Nanobody variants against a carrier domain-containing protein

The target was a carrier domain-containing protein from Alphaproteobacteria: MDSTAATDPDAVKERILELARVILKCESVGSQDHFLDLGGDSLVAPVLAGRIETEFGTRPEMEDIFTRSFGELAELVSAASASRR

The starting nanobody, numbered sequentially rather than by an antibody scheme, was: EVQLVESGGGVVQPGGSLRLSCAASGFTGIFDIMMWYRQAAGIERELIASISSGGVTNYVDSVKGRFTISRDNSENTMYLQMNSLRAEDTGLYYCAALRIYRRTLSTDTYWGQGTLVTVSS

In silico complex, binder last:
């Protein structure tokens, strides 16, 4: 999978918010939202992690998915993706 | 005190099979997620498989179709059946288990010490 948008932190964030919105079946997801507060659970978290890995080449830790806001998660993914390059 | 102990690692030839076990002690509940990680020399530890308390599994692409994760909640034990092993599967395999606390948006993550798998001819 060619992910040419992976180097722009704002693009990474917007994509992660969209992935979360689709996976959690929410009307909207903002950067201050948390996975658990929007109804996320242990069944869904690996799905989100897998999609992030497919698109950005890095898989976030389960602890981060459950404890960080989506904005914070996007920052971690952006930093990890940049280091991988 | 919660402890996770892996077993079943060893030396095997390419194409062979191994079955890893992870036994938890010091915990009477059910972990929300149990996971297998592996770490090859000089590389960061990577998640390879996970299984929820309800039995839902997830795998990274490099092990799909070859590895099968399972768990026995009554014994607080998790397993990894590894088939069609390759040289690149060589590494230290860690068990991890996670509890989720929704009230505080936090987790406890527990780690085993690792069991070595060597795939060599």
């Amino acid at each position: 999978m060619d992910s040419t948008a992976a180097t722009d932190p704002d693009a990474v964030k917007e994509r992660i918010l969209e992935l979360a919105r689709v996976i959690l079946k929410c009307e909207s997801v903002g950067s201050q939202d948390h996975f658990l507060d929007l109804g996320g659970d242990s069944l869904v978290a690996p799905v989100l992690a897998g999609r992030i890995e497919t698109e950005f080449g890095t898989r976030p830790e389960m602890e981060d998915i459950f404890t960080r806001s989506f904005g914070e998660l996007a920052e971690l993914v952006s930093a990890a993706s940049a280091s991988r390059r | 005190e919660v402890q996770l102990v892996e077993s079943g690692g060893g030396v095997v030839q390419p194409g062979g099979s191994l079955r890893l076990s992870c036994a938890a002690s010091g915990f009477t509940g059910i972990f929300d997620i149990m996971m297998w990680y592996r770490q090859a020399a000089g590389i960061e530890r990577e998640l390879i498989a996970s299984i929820s308390s309800g039995g839902v599994t997830n795998y990274v692409d490099s092990v799909k179709g070859r590895f099968t994760i399972s768990r026995d909640n009554s014994e607080n034990t998790m397993y990894l059946q590894m088939n069609s092993l390759r040289a690149e599967d060589t590494g230290l395999y860690y068990c991890a288990a996670l509890r989720i606390y929704r009230r505080t948006l936090s987790t406890d993550t527990y780690w085993g010490q690792g069991t070595l798998v060597t795939v060599s001819s």

Every structure and every effect on binding described here came from computer prediction, not from a laboratory measurement.

1. In the first round, the S50I+L105V variant was predicted to bind less tightly than the starting design, which was kept. In the nanobody's CDR3, L105 had rested against target residues H34, L36 and D37, while S50 in CDR2 only grazed the target's P46. The variant could not be placed reliably, so its contacts offered no way to apportion the loss.

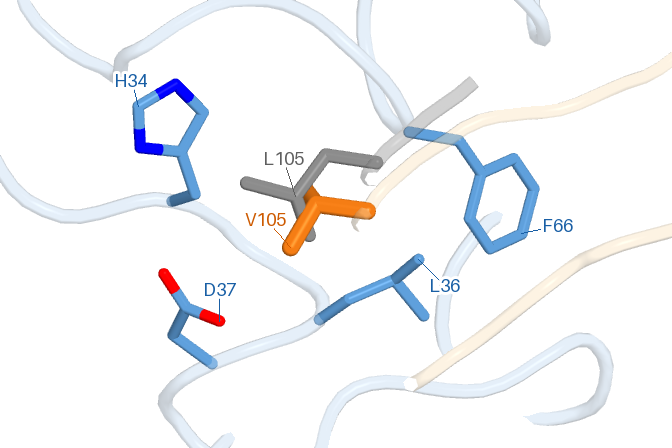
L105V near target residues H34, L36 and D37, with the old side chain in gray, the new one in orange and the target's residues in blue. In every panel, a dashed line is a polar contact in that particular model; the text counts only contacts that most of the models share.

2. The sequence containing R102I+T109N bound more loosely in the prediction and was dropped. The nanobody's R102 had hydrogen-bonded to the target backbone at L36 and G40, whereas T109 hardly reached the target's E63. Isoleucine's side chain cannot make such bonds, a plausible cost, although no dependable structure emerged to check.

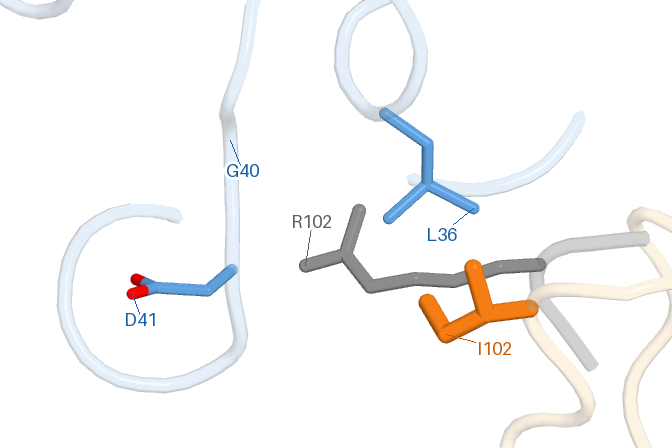
R102I near target residues L36, G40 and D41, with the variant laid onto the earlier design's pose.

3. The computed effect of D32S+I33V on binding was detrimental, so the starting design stayed. In CDR1, I33 had touched the target's S42, M62 and F66, and D32 had brushed S42. The shorter valine may have filled that space less well, but the variant's position was uncertain and neither mutation was tested alone.

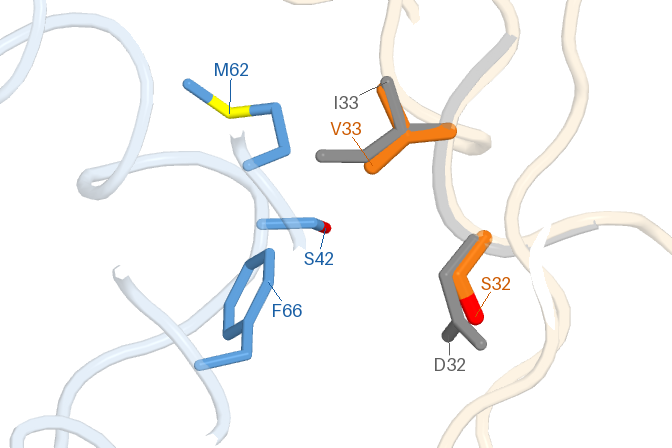
D32S+I33V near target residues S42, M62 and F66, with the variant laid onto the earlier design's pose.

4. For L98M, the predicted outcome was a large gain of affinity, making this the best design so far. Leucine at this CDR3 position had met only the target's F66. Methionine kept that contact and also reached M62 and E63. Its longer, flexible side chain probably followed this partly hydrophobic helical surface better than branched leucine could.

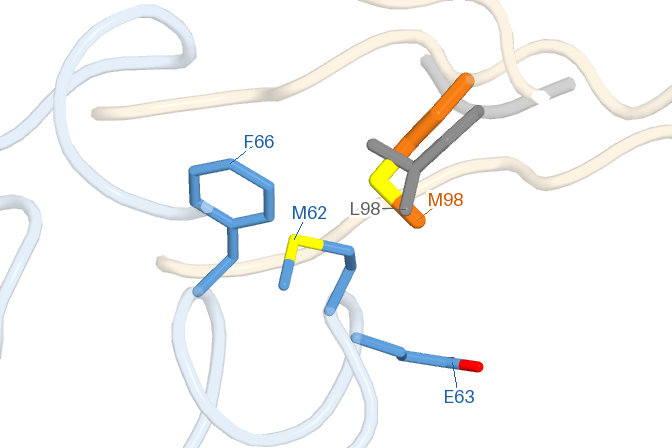
L98M with target residues M62, E63 and F66.

5. When it came to R102Y+L105H, modelled binding got worse, and the pair was set aside. Tyrosine lay against the target's L36 and D41 but lacked arginine's hydrogen bonds to the backbone. Histidine stayed on the target's H34 and hydrogen-bonded to D37, while giving up L36. The nanobody's I33 also lost touch with the target's S42. The new contacts apparently did not repay these losses.

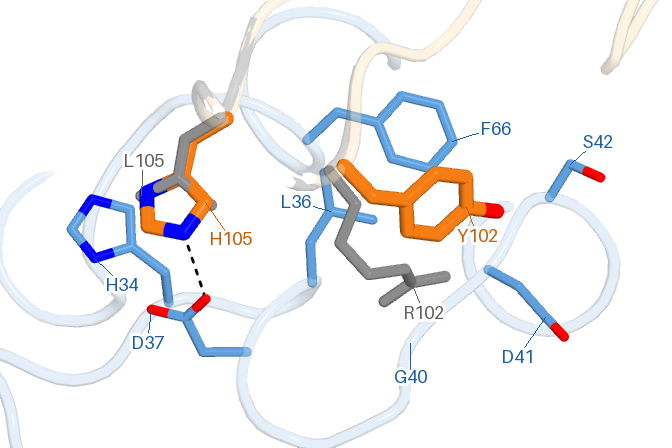
R102Y+L105H with target residues including H34, L36, D37, G40 and D41.

6. So, M35Y versus the best design so far: the variant was predicted to bind far more weakly, and methionine stayed. Both side chains at this CDR1 position touched the target's M62, so the contacts alone did not explain the drop. A rigid aromatic ring may simply have been too bulky there.

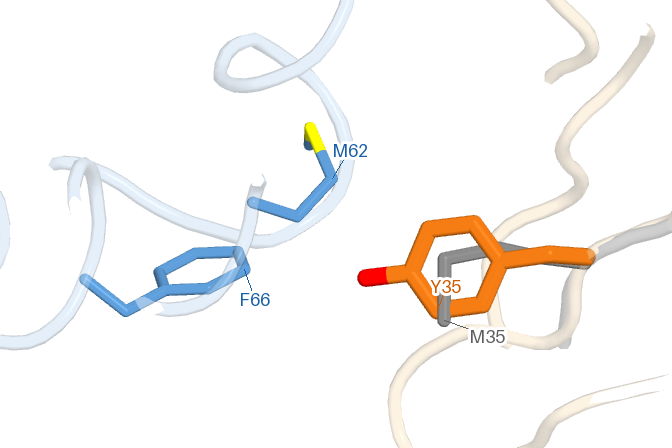
M35Y with target residues M62 and F66.

7. The I33L+T107V variant was expected to bind more tightly than the best design so far, and both mutations were carried forward. The nanobody's I33 by now touched only the target's S42, and leucine added M62. In CDR3, T107 had met the target's F66, and valine extended this to E63 and T67. Reshaping one side chain and swapping a hydroxyl for a methyl in the other plausibly improved the packing, though the credit could not be divided.

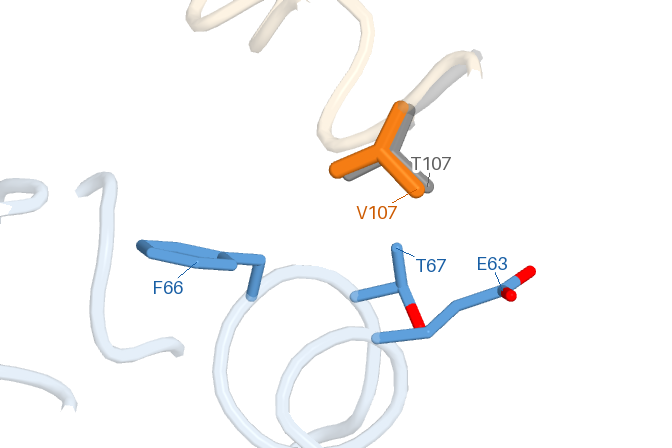
T107V with target residues E63, F66 and T67.

8. The sequence containing V107G was computed to bind much more loosely and was discarded. Glycine lost valine's contact with the target's F66 and only skimmed E63 and T67. Hydrogen bonds appeared elsewhere, from nanobody Y37 to target E61 and from nanobody T109 to target E63, but did not compensate. Valine's nonpolar bulk, and perhaps its restraint on the loop, seemed to matter more.

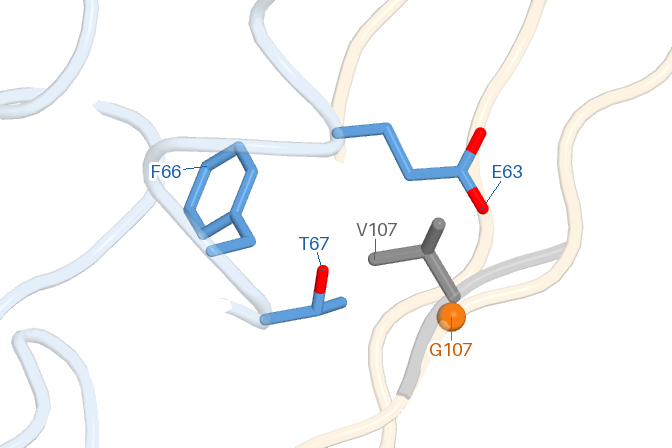
V107G with target residues E63, F66 and T67.

9. The predicted effect of M35Y+V56R was strongly detrimental to binding, and neither was kept. The nanobody's M35 had leaned on the target's M62, and V56 in CDR2 on L43. No trustworthy arrangement was found for the variant. A charge beside leucine may have been unwelcome, but M35Y had already been very costly by itself.

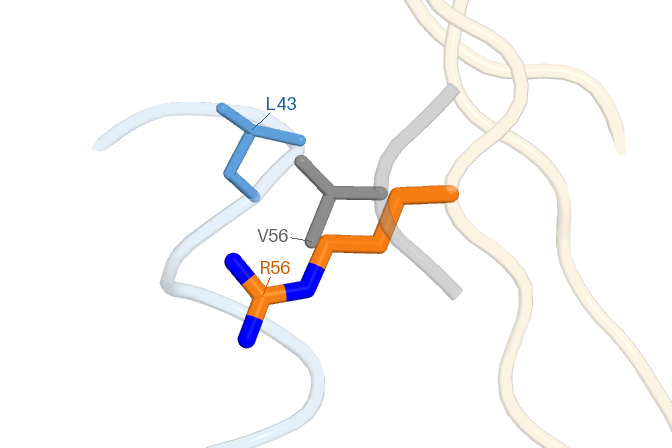
V56R with target residue L43.

10. For N58L+L105E, the prediction was a large loss of affinity, and the pair was rejected. In CDR2, leucine kept asparagine's contact with the target's P46 and added V47. Glutamate at 105 still touched the target's H34, but lost L36 and brought a negative charge close to D37. Repulsion was a likely contributor, though this round did not isolate it.

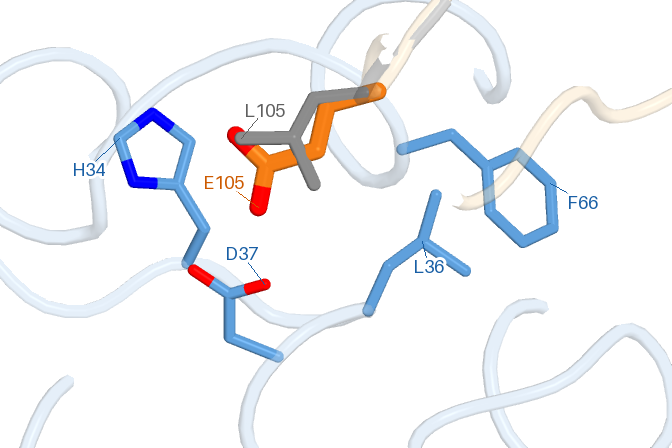
L105E with target residues H34, L36 and D37.

11. With T57A+L105R, predicted binding got better, and the variant became the best design so far. Arginine held on to the target's H34 and, though it no longer touched L36, formed a salt bridge with D37. Neither threonine nor alanine at 57 in CDR2 made lasting contact with the target. Charge pairing was therefore the likelier explanation, although an indirect contribution from T57A remained possible.

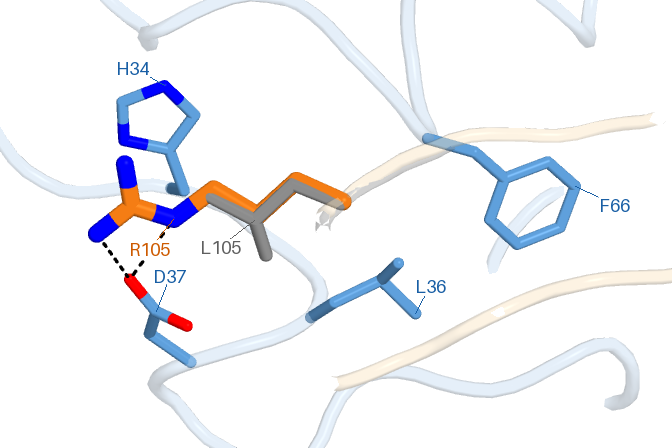
L105R with target residues H34, L36 and D37.

12. Set against the best design so far, S50W+V56I was modelled as a far weaker binder and went no further. Tryptophan pressed on the target's P46, which serine had scarcely reached, and isoleucine sat on the target's L43 as valine had. No lost contact accounted for the result, but enlarging both CDR2 side chains may have crowded the interface.

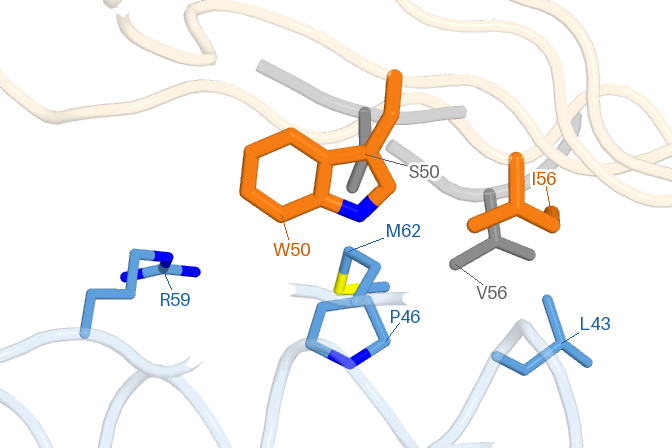
S50W+V56I with target residues L43, P46, R59 and M62.

13. The S106I variant was expected to bind less tightly than the best design so far, so serine remained. This CDR3 serine had made only glancing contact with the target's T67, and isoleucine made no consistent contact at all. That explained little; possibly a branched, hydrophobic residue suited the loop's shape less well.

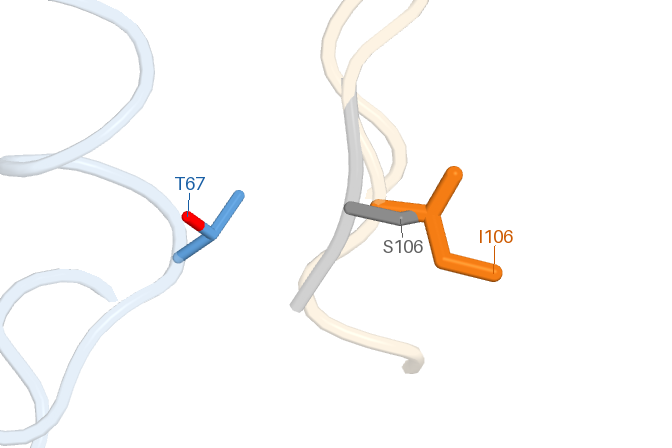
S106I with target residue T67.

14. The sequence containing N58L+R102A bound more loosely in the prediction and was not retained. Leucine at 58 again touched the target's P46 and V47. Alanine at 102 still met the target's L36, but the hydrogen bonds to the L36 and G40 backbone were gone. Their loss fitted the earlier rounds at 102, although N58L could have shared the blame.

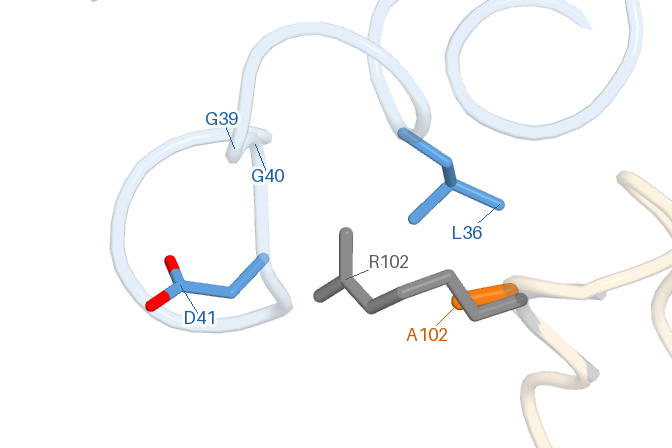
R102A with target residues L36, G39, G40 and D41.

15. The modelled effect of L33D+M98I on binding was severely detrimental, and both were dropped. Aspartate kept the target's S42 but lost M62, and isoleucine kept F66 but lost M62 and E63. Elsewhere, the nanobody's framework L47 came away from the target's R59, and R102 stopped packing against L36. A charge at 33 and a shorter, branched residue at 98 probably left the hydrophobic surface around the target's M62 poorly covered.

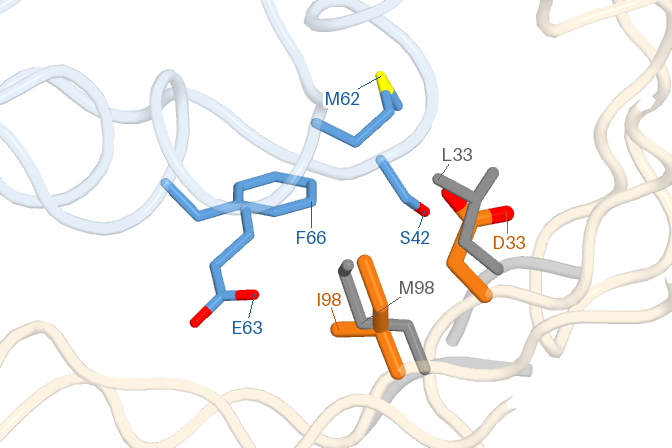
L33D+M98I with target residues S42, M62, E63 and F66.

16. For I100M+S106Y, the computed outcome was a large loss of affinity, leaving the best design so far unchanged. In CDR3, I100 had spanned the target's L36 and F66. Methionine kept F66 but traded L36 for the charged D41, while tyrosine at 106 found no stable partner. Losing that hydrophobic bridge may have hurt, as might the extra bulk at 106.

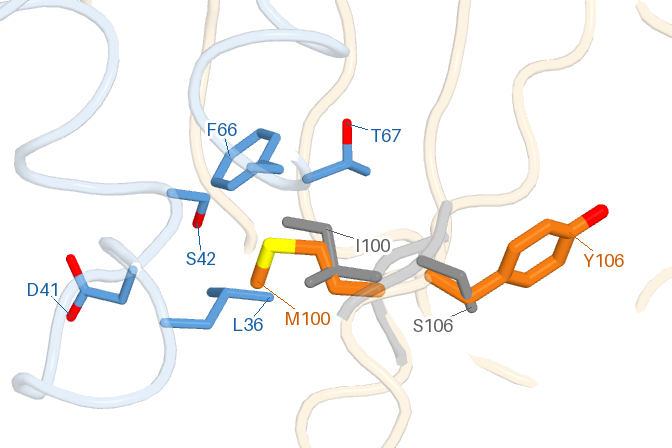
I100M+S106Y with target residues L36, D41, F66 and T67.

17. When it came to I100N+R102K, predicted binding got much worse, and the pair was discarded. Asparagine still touched the target's L36 and F66, but put a polar amide against nonpolar side chains. Lysine preserved the positive charge and the contact with L36, yet lacked arginine's hydrogen bonds to the target backbone. Either change could have been responsible.

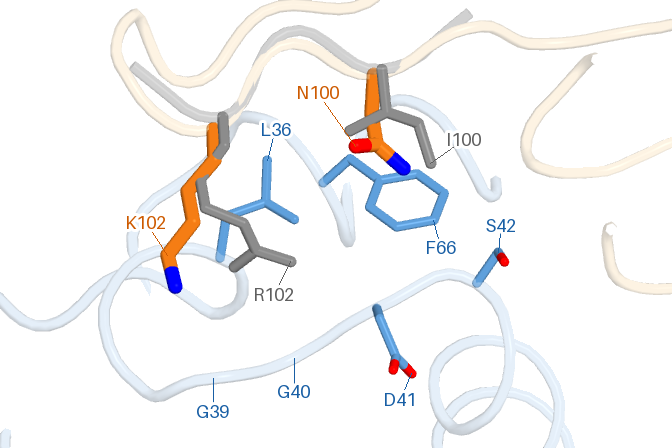
I100N+R102K with target residues including L36, G40 and F66.

18. So, L33M versus the best design so far: the two were predicted to bind about equally, and leucine stayed. Methionine kept the contacts with the target's S42 and M62 and added P46 and F66. The wider reach brought no clear benefit, perhaps because it was offset by the cost of ordering a more flexible side chain.

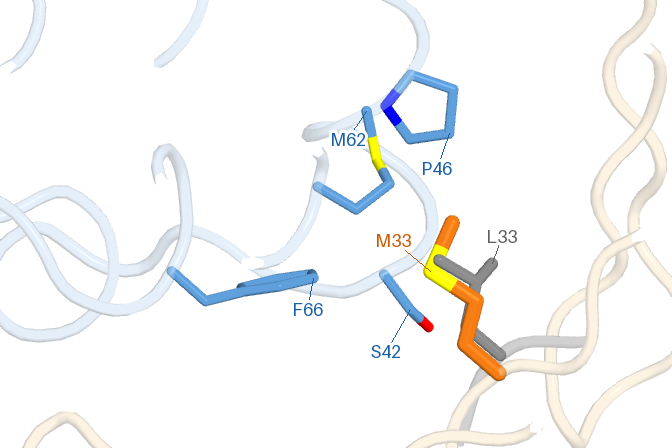
L33M with target residues S42, P46, M62 and F66.

19. The R105E variant was expected to bind far less tightly than the best design so far and was rejected. Arginine's contact with the target's H34 and its salt bridge to D37 disappeared. The nanobody settled in a different orientation, where glutamate paired with the target's R59 and touched M62. This single mutation supported the inference that a negative charge was poorly suited to the site beside D37.

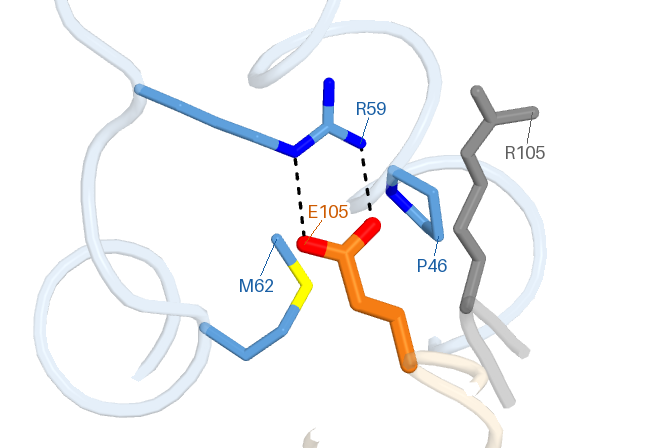
R105E near target residues P46, R59 and M62, with the old binder laid onto the new pose.

The best design overall carried I33L+T57A+L98M+L105R+T107V. It was predicted to bind far better than the starting nanobody, with a confidently modelled interface, and its sequence was: EVQLVESGGGVVQPGGSLRLSCAASGFTGIFDLMMWYRQAAGIERELIASISSGGVANYVDSVKGRFTISRDNSENTMYLQMNSLRAEDTGLYYCAAMRIYRRTRSVDTYWGQGTLVTVSS

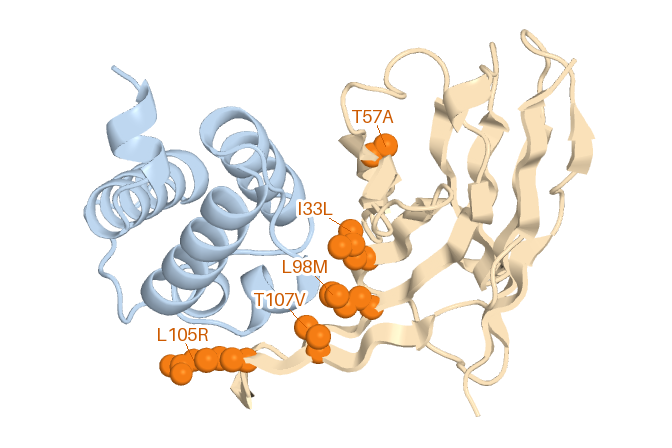
The whole final complex, with the target in pale blue, the binder in pale orange and the side chains that differ from the start as orange spheres.

Taken together, the predictions favored nonpolar side chains of the right shape over the target's M62 and F66. On the nanobody, that meant methionine at 98, the clearest single gain, along with valine at 107, methionine at 35, and leucine or methionine at 33. Isoleucine at 100 linked this patch to the target's L36. Beside it, the predictions favored two nanobody arginines: R102 for hydrogen bonds to the target backbone at L36 and G40, and R105 for a salt bridge to D37. The nanobody's V56 and N58 covered the target's L43 and P46, though the evidence at 56, 58, 100 and 102 came only from paired mutations.

The predictions argued against glutamate at nanobody position 105, glycine at 107, tyrosine at 35 and isoleucine at 106. Less directly, they disfavored polar residues at 33 and 100, larger residues at 50, and replacing R102. Extra contacts alone did not ensure better predicted binding; shape and charge appeared to count for more.